Biochemist: The target is formyltetrahydrofolate synthetase from Eggerthella sp.

Target sequence: MEAKDAKLVLTAALRKMNANTGRKTTLDKAIDSLSSYPAREAIARRDPSAKYSEGLAVAIEMAYNGEAKNKTFARYILDELKGRLSE

Starting minibinder: MSLEELLAGMSPEERFRFRKNAMKNFLKEIYALKGKSDEEKIDELADIIASAPDAAERFRRLIEIVKKL

This is the structural model for those sequences.
């Protein structure tokens, strides 16, 4: 799995979250709900793809921080990543 | 507390430790799924991943490392 696959992992996680919760949120909005940092980093680097790699990194950090709020999407992302990496 | 609020007060050293700890926990889960346990190696690998200059490289290192497990 290549680094460019961050968007694929996030997209698959989003589809599962939307199906299970009845939400219809978009990928950009879901990443923004984790943190504003991925969007800001993409702008600072002038690299739109940086939002997906930063989003994945933030999700991992958020999933293992017991004090973080808003873990729903992060948990779906972590589960998707674990499933892909354990095959 | 949001992740952004938590990170805003961290020094670069605190940010590194935070990232490394998250990666250690993730790698422990991957090791367990593969029937393995090695705390010293997990710490070493988490350090390598967390020391990357940006998140894209951290993710690339994670994938590369897990492929070799």
């Amino acid at each position: 799995m290549e680094a460019k696959d961050a968007k694929l992992v996030l997209t698959a996680a989003l589809r599962k979250m939307n199906a299970n919760t009845g939400r219809k949120t978009t990928l950009d909005k879901a990443i923004d709900s984790l943190s504003s940092y991925p969007a800001r980093e993409a702008i600072a680097r002038r690299d739109p793809s940086a939002k997906y790699s930063e989003g994945l990194a933030v999700a991992i950090e958020m999933a293992y921080n017991g004090e973080a709020k808003n873990k729903t999407f992060a948990r779906y992302i972590l589960d998707e990543l674990k499933g892909r990496l354990s095959e | 507390m949001s992740l952004e609020e938590l990170l805003a007060g961290m020094s670069p050293e605190e940010r590194f430790r935070f990232r490394k700890n998250a990666m250690k926990n993730f790698l422990k889960e991957i090791y367990a799924l593969k029937g393995k346990s090695d705390e010293e190696k997990i710490d070493e690998l988490a350090d390598i991943i967390a020391s990357a200059p940006d998140a894209a490289e951290r993710f690339r290192r994670l994938i590369e490392i897990v492929k070799k497990l």

Structural biologist: All structures and binding changes here are predictions, not measurements.

Biochemist: What does M1I/K34M/A55Q do? Binder Met1 makes backbone hydrogen bonds with target Glu67 and Lys69, Lys34 grazes target Leu85, and Ala55 rests against target Glu54.

Structural biologist: Predicted binding is reduced. No reliable bound arrangement emerges, so contacts cannot explain the loss.

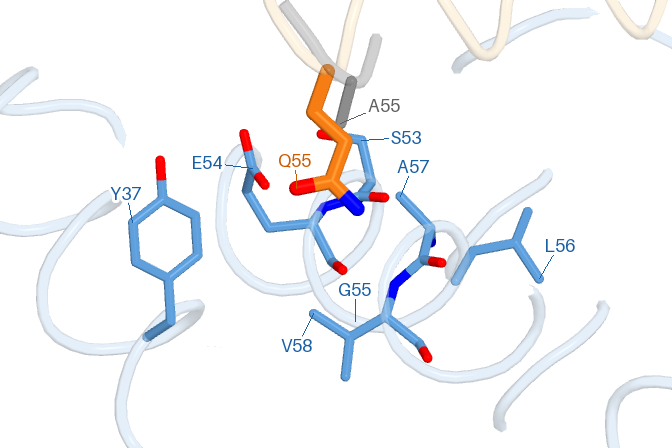
A55Q overlaid on the starting pose near target Glu54, with the old side chain gray, the new orange and target residues blue. Dashes in these pictures mark polar contacts in a single prediction; some don't hold up in repeat predictions, and the text doesn't count them.

Biochemist: And N25M/F26S? Both binder residues touch target Tyr64, and Phe26 also reaches target Leu78, Leu81, Lys82 and Leu85.

Structural biologist: The calculation strongly disfavors it and cannot place the binder confidently. Putting a polar serine against that largely hydrophobic patch may contribute.

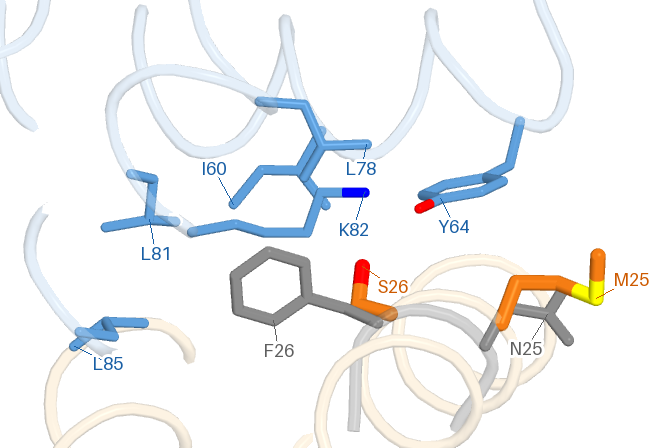
N25M/F26S beside target Tyr64, Leu81 and Leu85.

Biochemist: In R19K/V66W, binder Arg19 starts salt-bridged to target Glu61, and Val66 against target Leu85.

Structural biologist: Predicted binding is essentially unchanged, so the starting design remains the baseline. Lys19 hardly reaches Glu61, while Trp66 contacts target Leu85 and Ser86 and hydrogen-bonds to the Leu85 backbone. Gain and loss may cancel.

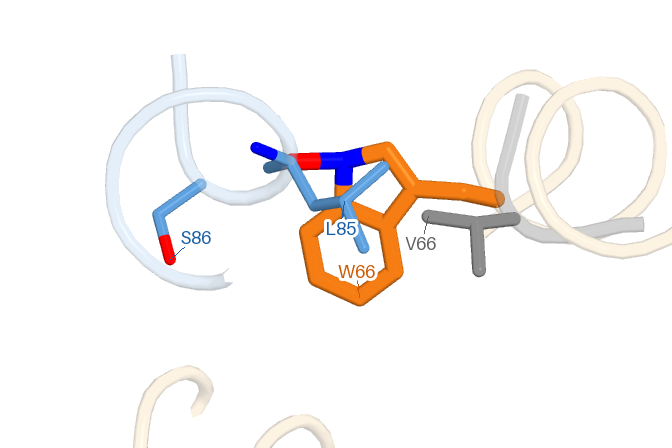
V66W beside target Leu85 and Ser86.

Biochemist: What about M1V/E29I/I63L? Binder Met1 has those backbone bonds, Glu29 hydrogen-bonds to target Tyr64 and pairs with target Lys82, and Ile63 touches target Met1 and Leu85.

Structural biologist: It is predicted to bind far worse, with no dependable pose. Isoleucine cannot make Glu29's polar contacts, which is one possible cause.

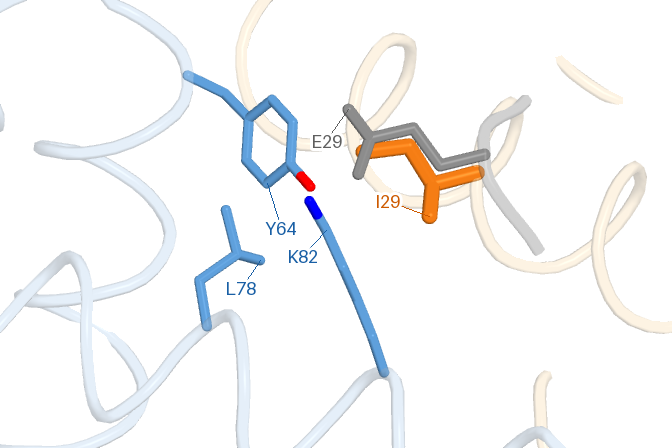
E29I beside target Tyr64 and Lys82.

Biochemist: N25D/F26Y/A55R changes the binder residues lying against target Tyr64, the leucine patch and Glu54.

Structural biologist: Predicted binding drops sharply, and the placement is uncertain. Burying a hydroxyl among leucines could be costly, but so could either new charge.

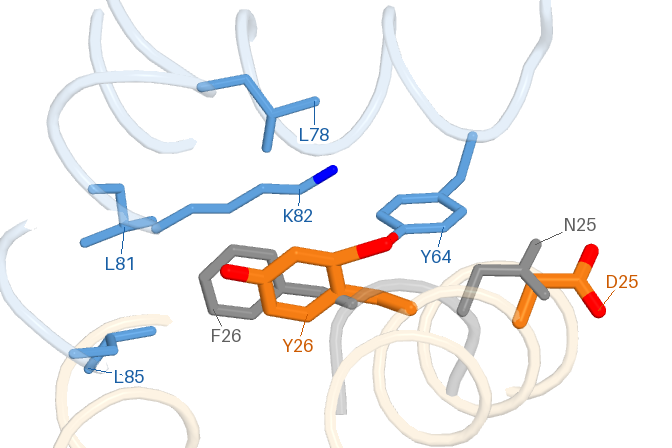
N25D/F26Y near target Tyr64, Leu78 and Leu81.

Biochemist: And E4D? Binder Glu4, in the first helix, hydrogen-bonds to target Ser36 and salt-bridges to target Arg40.

Structural biologist: This is predicted to bind much more tightly and becomes the baseline. Asp4 gives up the salt bridge but hydrogen-bonds to target Ser35 and Ser36, including the Ser36 backbone. The shorter side chain seems to position its carboxylate better for these donors.

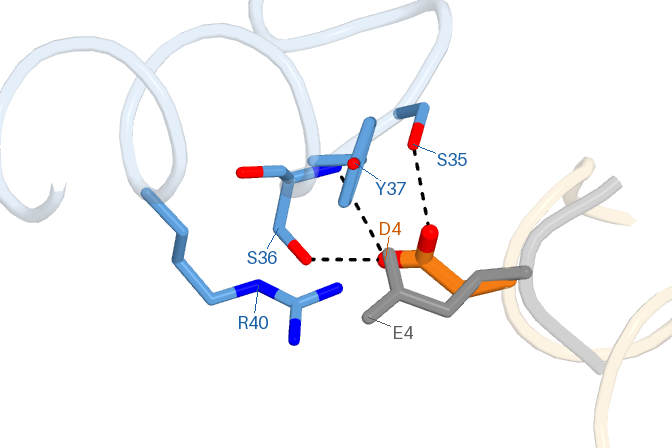
E4D beside target Ser35, Ser36 and Arg40.

Biochemist: How does R15E/A55E fare? Binder Arg15 pairs with target Glu61, and Ala55 touches target Glu54.

Structural biologist: Predicted binding is greatly reduced. Glu15 has no lasting contact, while Glu55 touches target Tyr37 and sits close to Glu54 and Glu61. Repulsion from this acidic surface probably compounds the lost salt bridge.

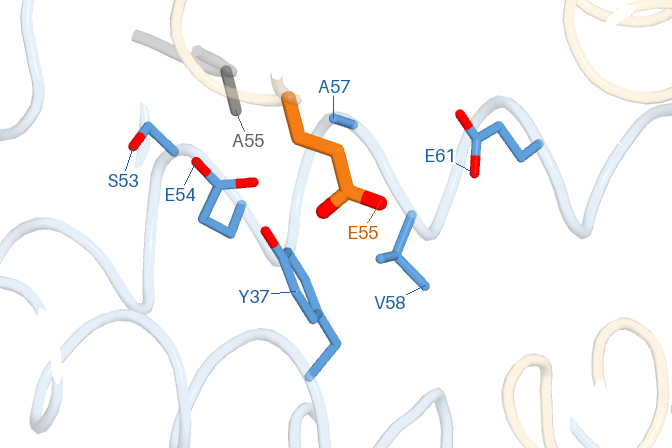
A55E near target Tyr37, Glu54 and Glu61.

Biochemist: Take E29Q/D54G/A55N. Binder Glu29 engages target Tyr64 and Lys82, Asp54 brushes target Arg45, and Ala55 meets target Glu54.

Structural biologist: The calculation heavily disfavors this step. Gln29 hydrogen-bonds to both partners but loses the salt bridge, Gly54 makes no stable contact, and Asn55 hydrogen-bonds to Glu54. Lost charge pairing or a looser loop may outweigh the new bonds.

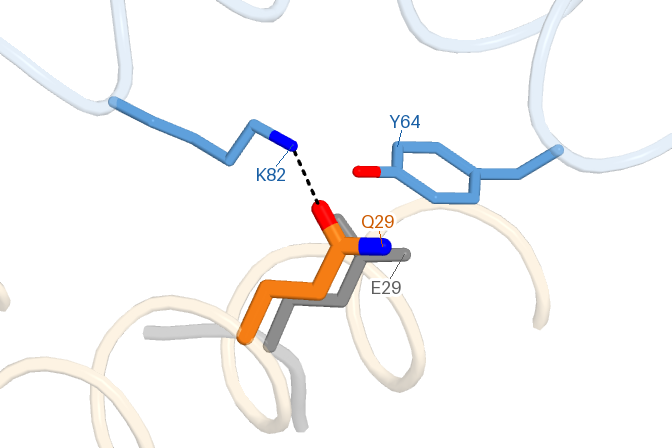
E29Q beside target Tyr64 and Lys82.

Biochemist: And D4T/L6A/A55G? Binder Asp4 holds the two target serines, Leu6 skims target Asn65 and Glu67, and Ala55 touches target Glu54.

Structural biologist: It is predicted to bind much more weakly. Thr4 bonds to target Ser35 and the Tyr37 backbone but loses Ser36, Ala6 disengages, and Gly55 bonds to Glu54 through its backbone. Losing the carboxylate plausibly matters, and glycine may destabilize its helix.

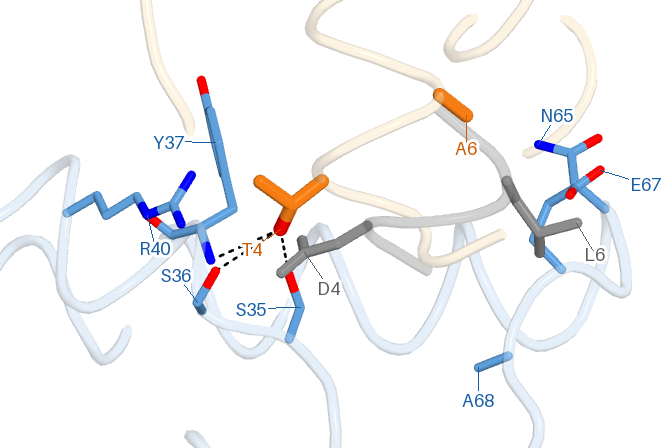
D4T/L6A near target Ser35, Ser36 and Glu67.

Biochemist: What of F26A/F59L/V66I? Binder Phe26 covers target Tyr64 and the leucine patch, Phe59 touches target Met1, Ala6, Leu56 and Leu81, and Val66 meets target Leu85.

Structural biologist: Predicted binding is improved, giving a new baseline. Ala26 keeps only Tyr64, Leu59 contacts target Met1, Ser53, Leu56 and Ala57, and Ile66 retains Leu85. The binder shifts, bringing its Leu7 and Arg15 against target Tyr37. Smaller side chains may let it settle differently.

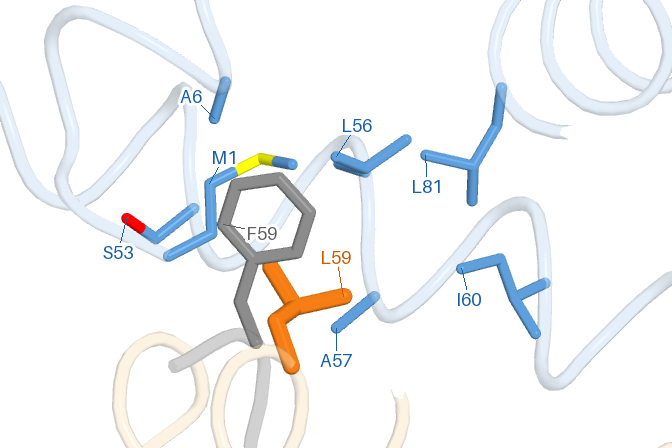
F59L near target Ser53, Leu56 and Ala57.

Biochemist: Then M1P/A26F? Binder Met1 now has no persistent partner, and Ala26 touches target Tyr64.

Structural biologist: Predicted binding falls steeply. Pro1 makes a backbone bond with target Lys69 and Phe26 regains the leucine patch, but binder Arg19 and Asn25 lose hydrogen bonds to target Tyr37 and Tyr64, respectively. The ring may oppose the shifted fit.

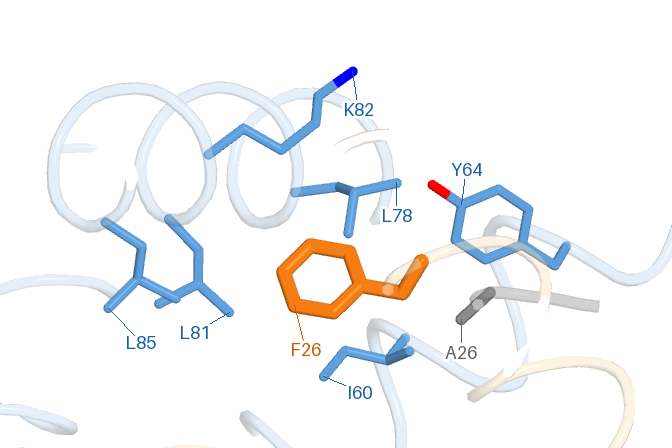
A26F near target Tyr64, Leu81 and Leu85.

Biochemist: And R60K, where binder Arg60 only grazes target Met1?

Structural biologist: It is predicted to bind far worse. Lys60 grazes the same residue, and the contacts offer no explanation.

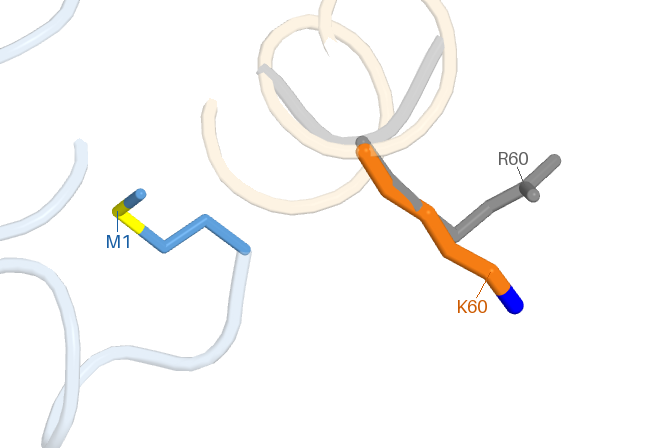
R60K beside target Met1.

Biochemist: What about F18W? Binder Phe18 lies against target Glu61, Met62 and Asn65, with a backbone bond to Asn65.

Structural biologist: The calculation strongly disfavors it. Trp18 keeps those contacts, but binder Leu7, Arg15 and Arg19 all lose target Tyr37. Accommodating the larger ring may pull them away.

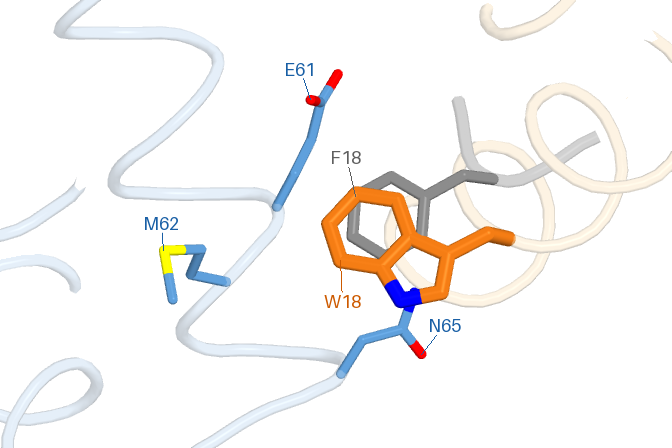
F18W beside target Glu61, Met62 and Asn65.

Biochemist: And A26F alone, replacing the alanine against target Tyr64?

Structural biologist: Predicted binding is greatly reduced. Phe26 recovers the leucine patch, yet binder Arg19 and Asn25 again lose their hydrogen bonds. On this baseline the ring alone suffices for the loss, apparently by disturbing contacts elsewhere.

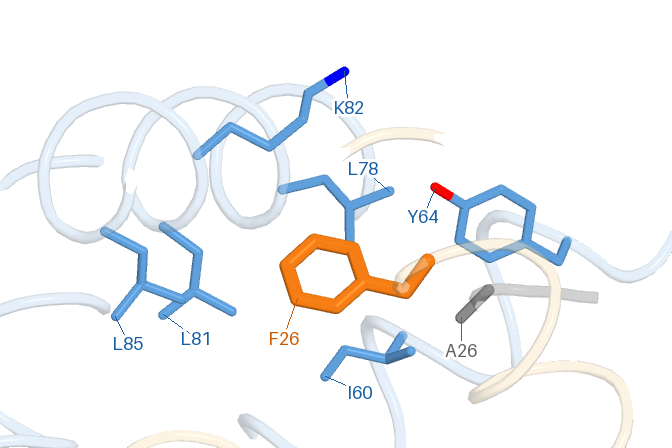
A26F near target Ile60, Tyr64 and Leu78.

Biochemist: How about F18W/R19H? Binder Phe18 touches target Glu61, Met62 and Asn65, while Arg19 bonds to target Tyr37 and pairs with Glu61.

Structural biologist: The pair is predicted to bind better and becomes the baseline. Trp18 adds a hydrogen bond to the Asn65 backbone, His19 hydrogen-bonds to Glu61, and the binder shifts, bringing its Leu3 against target Leu34 and Ser35. Since F18W alone is disfavored, histidine makes the difference beside tryptophan, perhaps by leaving it room.

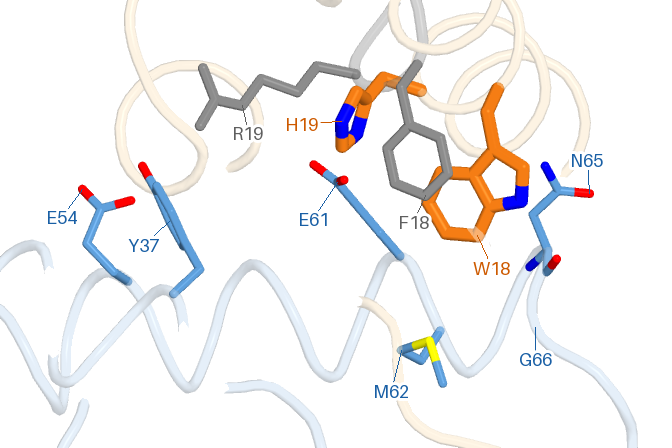
F18W/R19H near target Tyr37, Glu61 and Asn65.

Biochemist: Consider S2N/A55L. Binder Ser2 lightly touches target Ser33, Leu34, Met62 and Asn70, and Ala55's backbone bonds to target Glu54.

Structural biologist: This step is predicted to bind more weakly. Asn2 rests on Leu34 and Leu55 adds target Tyr37, Val58 and Glu61, but binder Arg58 loses its salt bridge to Glu61. Leucine may crowd that pairing out.

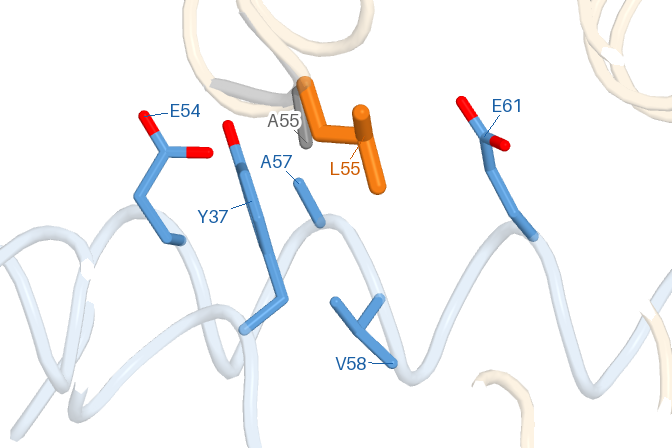
A55L near target Tyr37, Val58 and Glu61.

Biochemist: And L3Y/L6I/E29D? Binder Leu3 contacts target Leu34, Ser35, Val58 and Met62, Leu6 touches target Met62 and Glu67, and Glu29 engages target Tyr64 and Lys82.

Structural biologist: The calculation disfavors it. Tyr3 adds a hydrogen bond to target Glu61 and Asp29 keeps both partners, but Ile6 loses Glu67, and binder Trp18 loses its bond to the target Asn65 backbone. Those losses may dominate.

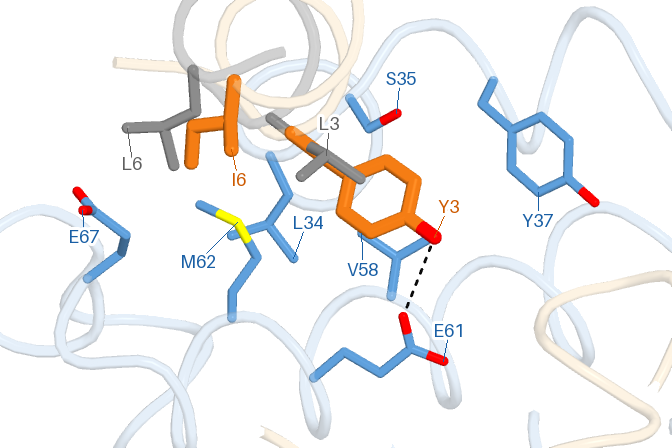
L3Y/L6I near target Val58, Met62 and Glu67.

Biochemist: What does W18N/R60F do? Binder Trp18 spans target Glu61, Met62 and Asn65, and Arg60 brushes target Met1.

Structural biologist: Predicted binding is much weaker. Asn18 only hydrogen-bonds to Asn65, and Phe60 scarcely reaches target Met1. Losing the broad aromatic surface is the likelier cause.

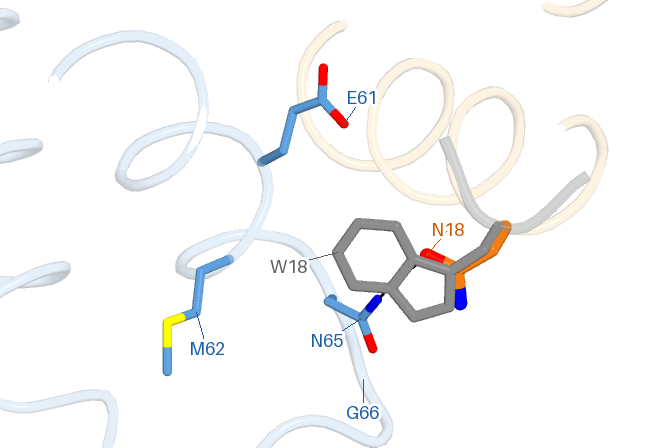
W18N beside target Glu61, Met62 and Asn65.

Biochemist: Which design comes out best?

Structural biologist: The one carrying E4D/F18W/R19H/F26A/F59L/V66I, predicted to bind far better than the start: MSLDELLAGMSPEERFRWHKNAMKNALKEIYALKGKSDEEKIDELADIIASAPDAAERLRRLIEIIKKL

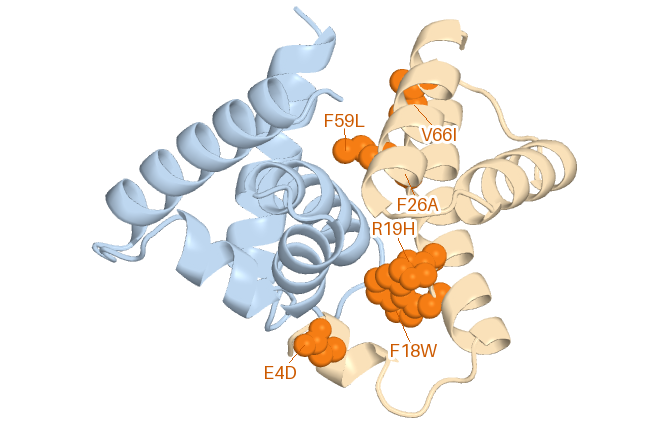
The final complex, with the target pale blue, the binder pale orange and changed side chains as orange spheres.

Biochemist: So what does this target want from a binder?

Structural biologist: The predictions favor aspartate at binder position 4 for target Ser35 and Ser36, and leucines at 3 and 6 against target Met62. They favor an aromatic ring at 18 over target Glu61, Met62 and Asn65, with tryptophan preferred only alongside His19. Binder Asn25 and an acidic residue at 29 hold target Tyr64, the acid also pairing with target Lys82. In the shifted fit, a small Ala26 is favored, with binder Leu59 against target Leu56, Ala57 and Ile60.

The predictions argue against restoring bulk at 26 or placing acids near target Glu54 and Glu61. Every replacement of binder Ala55 is disfavored too, though always alongside other edits. Extra local contact is best avoided when it costs hydrogen bonds or salt bridges elsewhere.